# Side-chain replacements in a nanobody against a Proteus DUF1090 protein

The starting design was a 124-residue nanobody (VHH) modelled against a largely helical site on a DUF1090 domain-containing protein from Proteus.

Target sequence: MKKYIFTAIILSLTASYASAETAVNGCDIKKQNIQRQIDYAKMHGNQYRVQGLERALNKVERYCTPEKVVEDTRLELREKQLEVKERELELKEAQLKGERDKITKREDKLAQAKAELKAAEEELELLTKK

Starting nanobody: QVQLVESGGGLVQAGGSLRLSCAASGFTFRRRPMGWYRQAPGKQRELVAAISSDGSADYGDSVKGRFTISRGNAKNTVYLQMNSLSVEDTAVYYCARPLRVDDIDLYYGPYVYWGQGTQVTVSS

The two are predicted to dock like this:
Amino acid sequence: MKKYIFTAIILSLTASYASAETAVNGCDIKKQNIQRQIDYAKMHGNQYRVQGLERALNKVERYCTPEKVVEDTRLELREKQLEVKERELELKEAQLKGERDKITKREDKLAQAKAELKAAEEELELLTKK
Amino acid sequence: QVQLVESGGGLVQAGGSLRLSCAASGFTFRRRPMGWYRQAPGKQRELVAAISSDGSADYGDSVKGRFTISRGNAKNTVYLQMNSLSVEDTAVYYCARPLRVDDIDLYYGPYVYWGQGTQVTVSS
Repeated sequence: MKKYIFTAIILSLTASYASAETAVNGCDIKKQNIQRQIDYAKMHGNQYRVQGLERALNKVERYCTPEKVVEDTRLELREKQLEVKERELELKEAQLKGERDKITKREDKLAQAKAELKAAEEELELLTKK
Repeated sequence: QVQLVESGGGLVQAGGSLRLSCAASGFTFRRRPMGWYRQAPGKQRELVAAISSDGSADYGDSVKGRFTISRGNAKNTVYLQMNSLSVEDTAVYYCARPLRVDDIDLYYGPYVYWGQGTQVTVSS
């Protein structure tokens, strides 16, 4: 009687330097943008702005996680979705009342809200890309 | 349209207390961080306190332990309880909301919506 032995070679002990595409880190983006603004404010002698920006950088370094950035982006997306719905109702109301001058304005506001929604969707996709 | 209306300022003796209120409208209040700034004559506007949507608070060093920020989501109102007031607390106090959902813009000053402000004067 012979046992069958599957020698499963666990490659988890191989070098940890495998090349892979990585998702965009929203915390790194925030840090880079804040640091750029610190450098600019220092060059212009704006000490109060430097202090505020350094507090912001400290908060990002201590508390930011990529998951929190994604969650905040989802909340902003929700706000844009609600805004589109509000603009749609406003357009429908103007159409039902026959208010011709308002219809064009409501169509423009709706188009703007939809463009902002699309931009928020694209940002979320970037931050959650695998 | 975003609107922020401060109230509760006034004249108070040193060592006294005041409670400021900020009524908010035109946005989903419970999802937004809120903050208080102040500006004394001849000085730049500075962050006094910030409160996240979940109620976590942050304070400027000069007011830590004396001031408390809180929020009433049912009333769309943010509060600043100010205790142990001194002459150095004399300023116009402004309610602020960040431009975006996260609170980071509260620390930049110019990236917020502002109220009109309420005067606090502390006499010796």

Residues are numbered sequentially along each chain, without an antibody scheme. All structures and changes in binding described here were computed, and none was measured.

The nanobody's third complementarity-determining loop, CDR3, supplied most of the interface. Its Ile104, Tyr107 and Tyr108 covered a target patch that included Ile34, Leu53, Ala56 and Val60, while its Val101 lay against target Leu75 and Glu76. Binder Asp102, Asp103 and Asp58 formed salt bridges with target Lys30, Lys59 and Arg55, respectively. From CDR1, Thr28 and Arg32 engaged an acidic stretch around target Glu79, and framework Gln44 rested on target Tyr48. Each round altered the best nanobody so far, called the parent.

Round 1. Once Asp58 in CDR2 was changed to Lys, the predicted interaction with the target was undermined. The variant could not be placed reliably, but a positive side chain where aspartate had paired with target Arg55 probably turned attraction into repulsion.

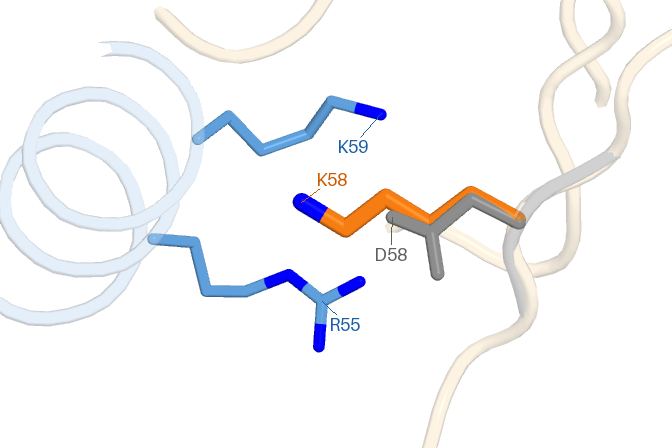
Asp58 to Lys, laid onto the parent's pose near target Arg55 and Lys59, with the old side chain gray, the new one orange and target residues blue. In every panel, a dashed line is a polar contact in that particular model; the text counts only contacts that most of the models share.

Round 2. With Ser53 to Ala and Asp58 to Ser, both in CDR2, the parent remained the better predicted binder. Ser53 had made no consistent contact, so losing the charge opposite target Arg55 was the likelier cause, although the new pose was uncertain.

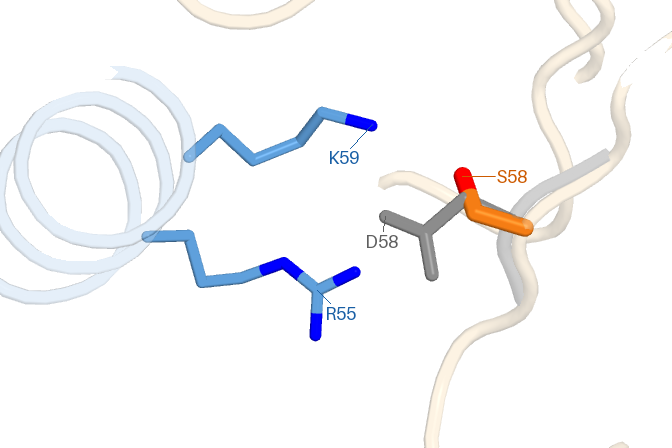
Asp58 to Ser, overlaid on the parent's pose, with target Arg55 and Lys59.

Round 3. By the model's reckoning, the Thr28 to Arg variant bound about as well as the parent, which was retained. A hydrogen bond to target Glu79 became a salt bridge, with packing on target Glu79 and Leu82. Elsewhere, binder Arg100 paired with target Glu123, while binder Val101 left target Leu75. Gains and losses may have cancelled.

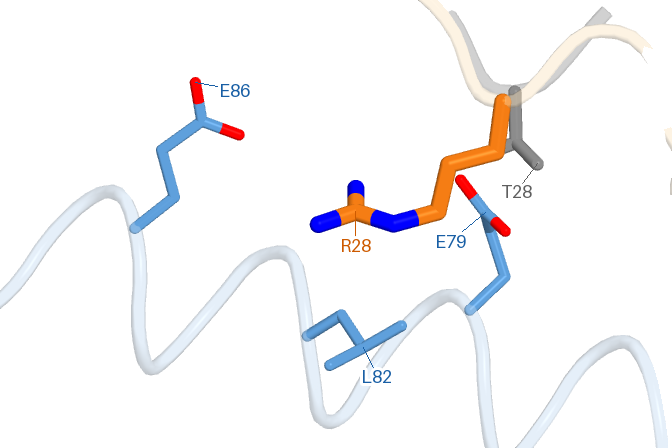
Thr28 to Arg, with target Glu79, Leu82 and Glu86.

Round 4. Introducing Asp102 to Trp and Tyr108 to Gly into CDR3 lowered the predicted affinity. No dependable pose emerged. Removing either the carboxylate that paired with target Lys30 or the ring that covered target Leu53 and Ala56 could have been responsible.

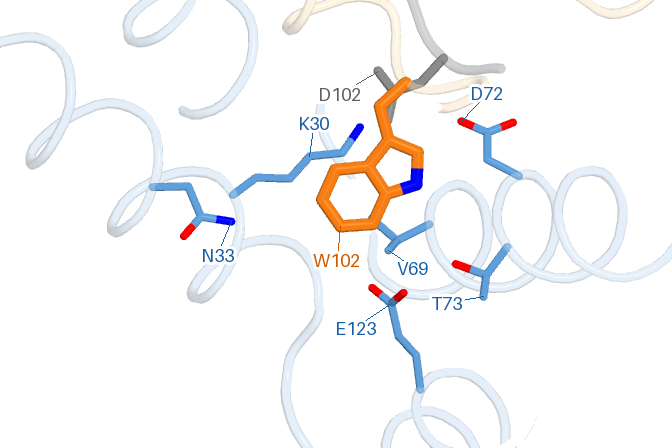
Asp102 to Trp, with target residues including Lys30, Asn33 and Asp72.

Round 5. Once Arg31 to Asp and Asp102 to Leu were made, the modelled interaction weakened. Arg31, in CDR1, had only grazed target Leu75. The variant's placement was unclear, but aspartate might have been unwelcome near the target's acidic stretch, and leucine could not form a salt bridge with target Lys30.

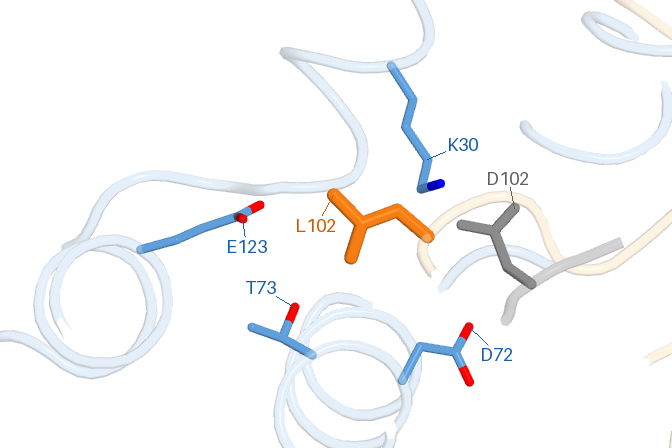
Asp102 to Leu, laid onto the parent's pose, with target Lys30, Asp72, Thr73 and Glu123.

Round 6. With Val101 to Leu and Asp103 to Ser in CDR3, the parent was roughly matched in predicted binding and stayed in place. The new contacts were unresolved. The result suggested that another aliphatic residue could serve beside target Leu75, and that the salt bridge to target Lys59 was dispensable.

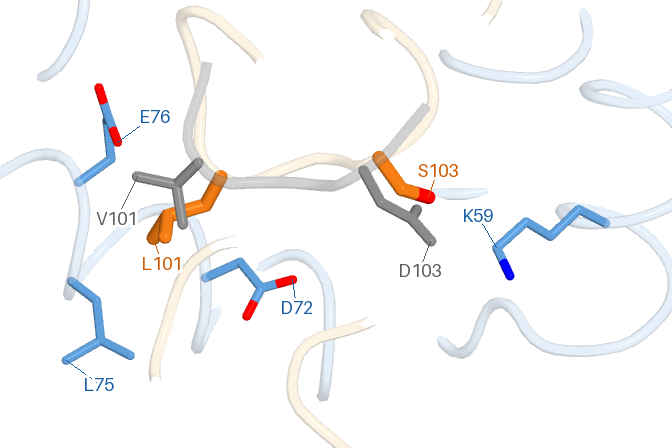
Val101 to Leu and Asp103 to Ser, with target Lys59, Asp72, Leu75 and Glu76.

Round 7. The model judged the variant carrying Val101 to Arg and Tyr111 to Trp a weaker binder than the parent. Valine had fitted against target Leu75 and Glu76, whereas Tyr111 in CDR3 had merely brushed target Gln37 and Arg49. Either larger side chain might have fitted poorly, and there was no trustworthy pose to distinguish them.

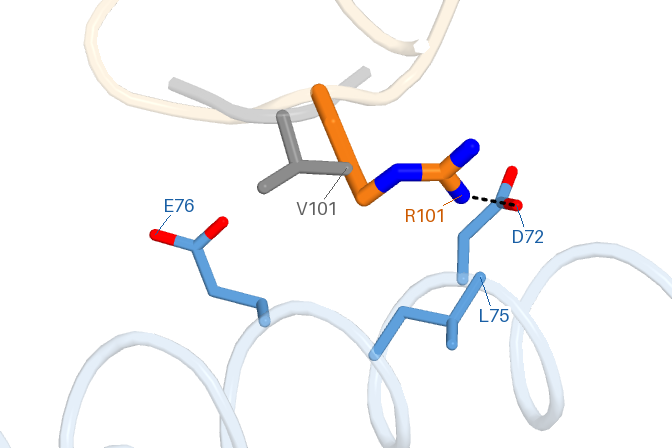
Val101 to Arg, with target Asp72, Leu75 and Glu76.

Round 8. Introducing Arg31 to Ile and Leu99 to Lys raised the predicted affinity, and this variant became the parent. Ile31 packed against target Glu79, where arginine had only skimmed target Leu75. In CDR3, Lys99 lightly touched target Glu76, whereas leucine had lacked a steady partner, and Arg100 gained a salt bridge to target Glu123. Closer packing and better-placed positive charge may both have helped.

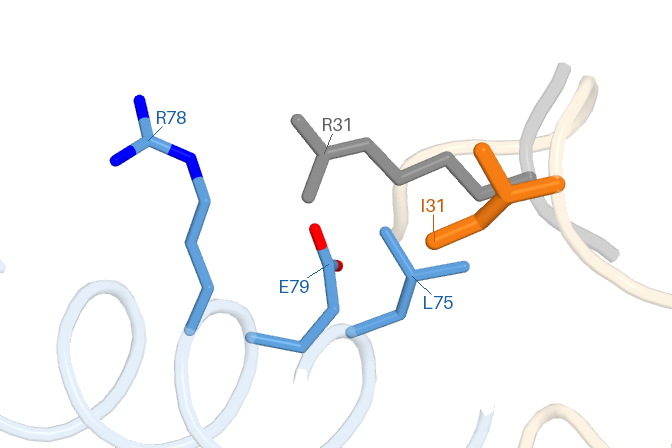
Arg31 to Ile, with target Leu75, Arg78 and Glu79.

Round 9. Once Arg32 to Lys and Tyr107 to Asn were made, the predicted interaction was severely undermined. Arg32 had bridged target Glu76 and Glu79, and Tyr107 had lain across target Arg55, Ala56 and Lys59. The pose became uncertain. Lysine spans neighbouring carboxylates less readily than arginine, and asparagine lacks a broad ring, so both replacements were suspect.

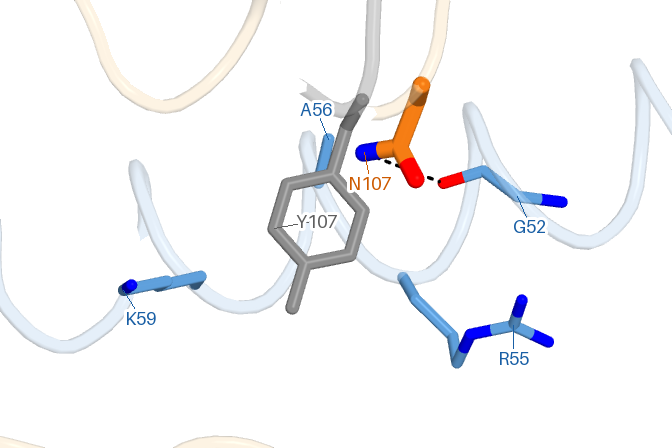
Tyr107 to Asn, with target Gly52, Arg55, Ala56 and Lys59.

Round 10. With Val101 to Tyr and Tyr107 to Asp, the parent was by far the better predicted binder. The model found no convincing placement. Tyrosine may have crowded valine's site against target Asp72, Leu75 and Glu76, while aspartate would have been a poor cover for nonpolar target Ala56.

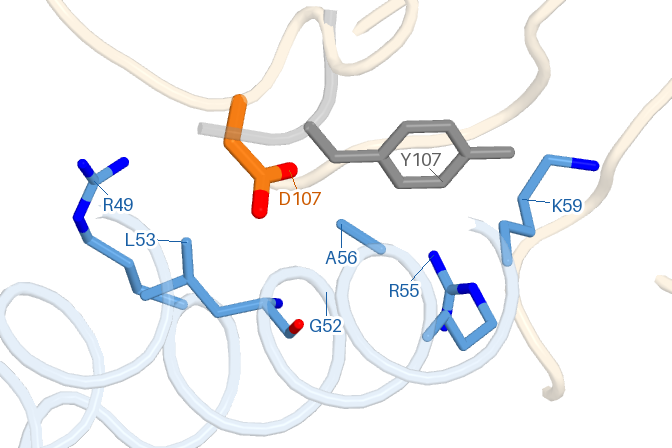
Tyr107 to Asp, overlaid on the parent's pose, with target residues including Arg55, Ala56 and Lys59.

Round 11. By the model's reckoning, the variant with Lys99 to Ile and Ile104 to Asp bound more weakly than the parent. Position 99 kept its glancing contact with target Glu76. Position 104 traded packing on target Ala56 and Val60 for a salt bridge with target Lys30, which probably did not repay the lost hydrophobic contact, although the replacements were not tested separately.

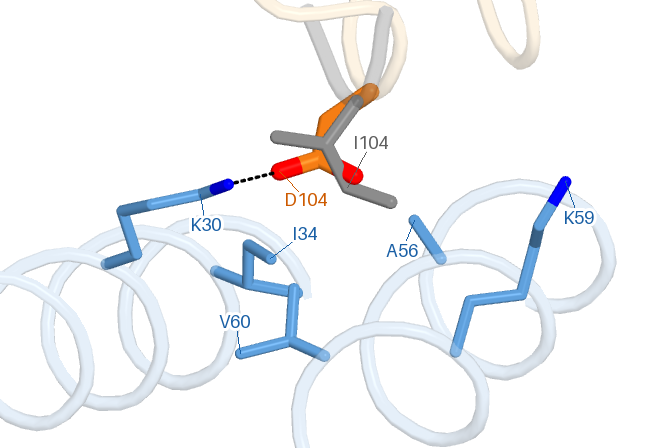
Ile104 to Asp, with target Lys30, Ile34, Ala56, Lys59 and Val60.

Round 12. Changing Arg100 to Tyr lowered the predicted affinity. The new geometry was doubtful, but a neutral ring could not reproduce arginine's salt bridge with target Glu123, suggesting that the charge was useful.

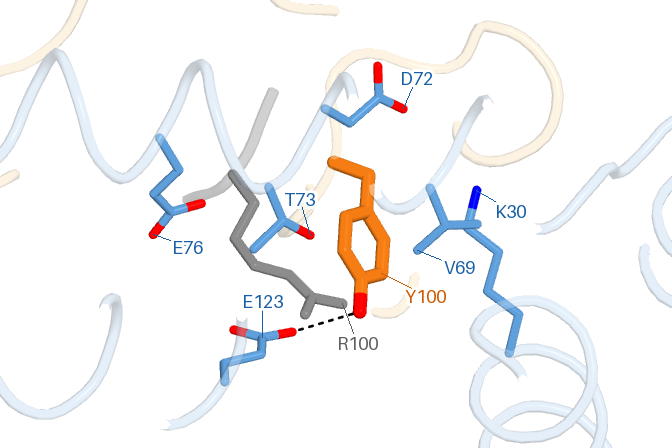
Arg100 to Tyr, with target residues including Asp72, Glu76 and Glu123.

Round 13. Once Asp102 to His and Tyr108 to Thr were made, the computed interaction weakened greatly. In this parent, Tyr108 had packed against target Ile34 and Leu53, with a backbone hydrogen bond to target Arg49. No firm pose resulted, but threonine offered much less surface, and histidine had no negative charge for target Lys30.

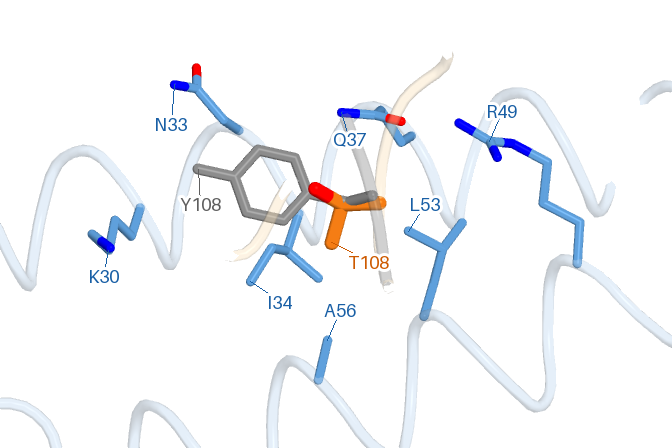
Tyr108 to Thr, laid onto the parent's pose, with target residues including Ile34, Arg49 and Leu53.

Round 14. With Val101 to Lys, the parent remained the better predicted binder. Target Asp72 and Glu76 might have seemed to invite a positive charge, yet valine's compact packing apparently suited the site better. The lysine's own contacts could not be established.

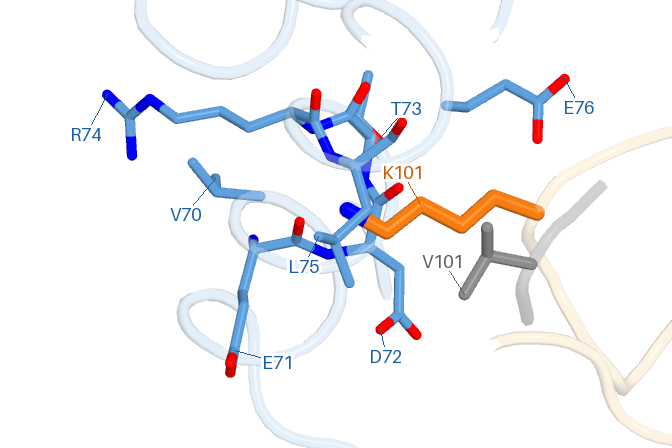
Val101 to Lys, overlaid on the parent's pose, with target Val70 through Glu76.

Round 15. The model rated the variant with Asp105 to Ser and Pro110 to Asp a stronger binder, and it became the parent. Neither CDR3 position held a steady target contact before or after. Binder Asp102 no longer sat near the like charge of target Asp72, while binder Ile104 lost its packing on target Ala56. The loop may have adjusted, but the contacts did not clearly explain the gain.

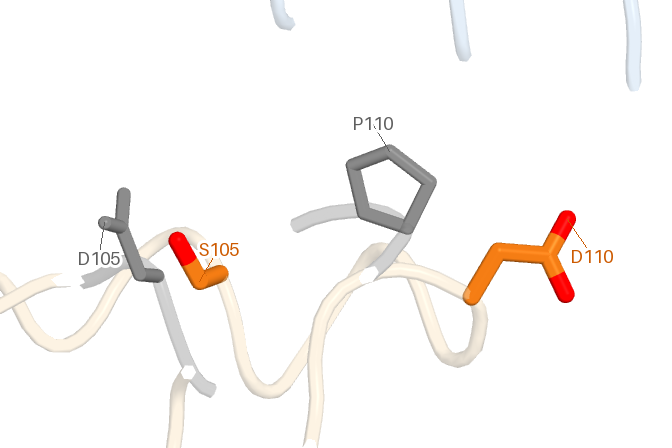
Pro110 to Asp and Asp105 to Ser, with no target residue near enough to draw.

Round 16. Introducing Val101 to Arg alone sharply lowered the predicted affinity. Arginine formed salt bridges with target Glu76 and Glu123, but gave up valine's packing on target Leu75 and backbone hydrogen bond to Glu76. The nanobody shifted: its Arg100 lost target Glu123, its framework Glu46 left target Tyr48, and its Ile31 moved from target Glu79 to Asp72. The new charge pairs apparently came at the expense of the wider interface.

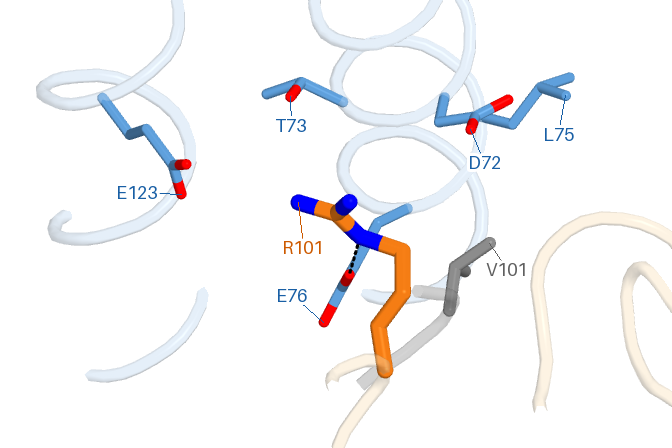
Val101 to Arg, with target Asp72, Thr73, Leu75, Glu76 and Glu123.

Round 17. Once Asp102 to Asn and Tyr108 to Phe were made, the predicted interaction was much weaker. Asp102 had rested against target Lys30, and Tyr108 against target Gln37 and Leu53. Both replacements roughly preserved shape, pointing to the charge, the hydroxyl or both, though no reliable pose supported this inference.

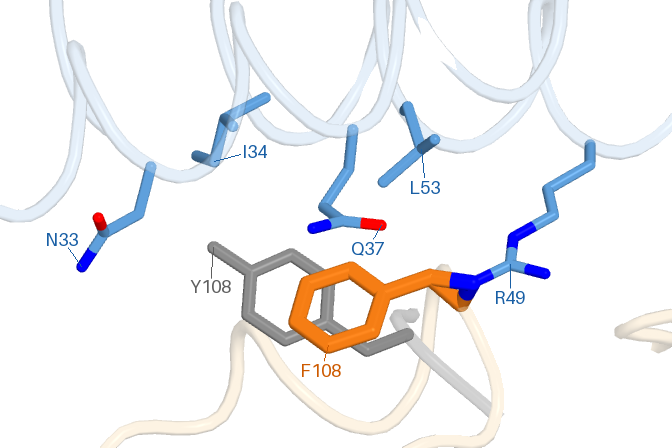
Tyr108 to Phe, with target Asn33, Ile34, Gln37, Arg49 and Leu53.

Round 18. With Asp103 to Ile, the parent was outperformed in predicted binding, and the replacement was kept. The salt bridge to target Lys59 disappeared and isoleucine found no lasting partner, while binder Asp58 came to pack against that lysine. As in round 6, the bridge appeared expendable, and any benefit from isoleucine was probably indirect.

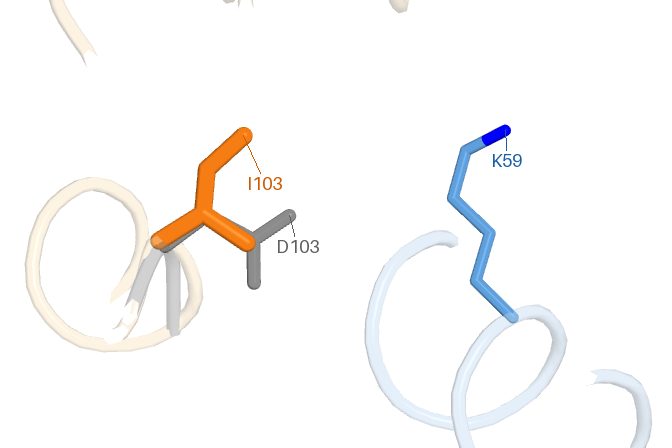
Asp103 to Ile, with target Lys59.

The best design of the series combined Arg31 to Ile, Leu99 to Lys, Asp103 to Ile, Asp105 to Ser and Pro110 to Asp. It was predicted to bind far better than the start, with moderate confidence in the modelled interface.

Final nanobody: QVQLVESGGGLVQAGGSLRLSCAASGFTFRIRPMGWYRQAPGKQRELVAAISSDGSADYGDSVKGRFTISRGNAKNTVYLQMNSLSVEDTAVYYCARPKRVDIISLYYGDYVYWGQGTQVTVSS

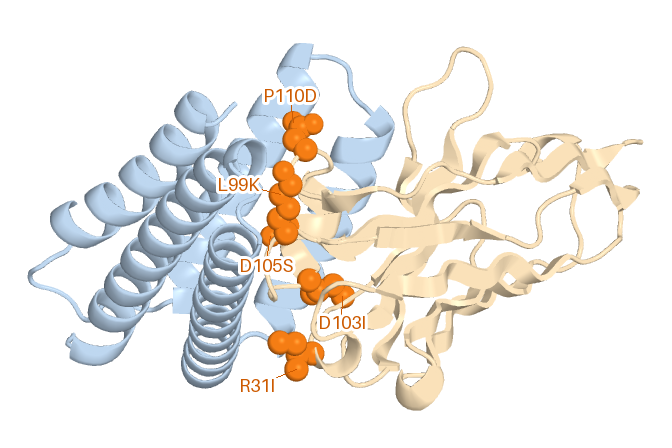
The final complex, with the target pale blue, the binder pale orange and side chains that differ from the start as orange spheres.

Against this target, the predictions favored a hydrophobic CDR3 core bordered by complementary charges. Binder Ile104, Tyr107 and Tyr108 covered the target surface around Ile34, Leu53, Ala56 and Val60, and a modest aliphatic residue at binder position 101 suited target Leu75. Around them, binder Arg32 paired with target Glu76 and Glu79, and binder Arg100 with target Glu123. Binder Asp58, Asp102 and, in the final model, Asp110 met target Arg55, Lys30 and Arg49, respectively. The evidence for binder positions 32, 102, 104, 107, 108 and 110 came from paired replacements, so their individual weights remained uncertain.

The predictions disfavored long positive side chains at binder position 101, loss of the charges at 58, 100 or 102, and small or polar substitutes in the core. They favored preserving those positions and varying their neighbours, such as 31, 99, 103, 105 and 110, without assuming that an added salt bridge would help.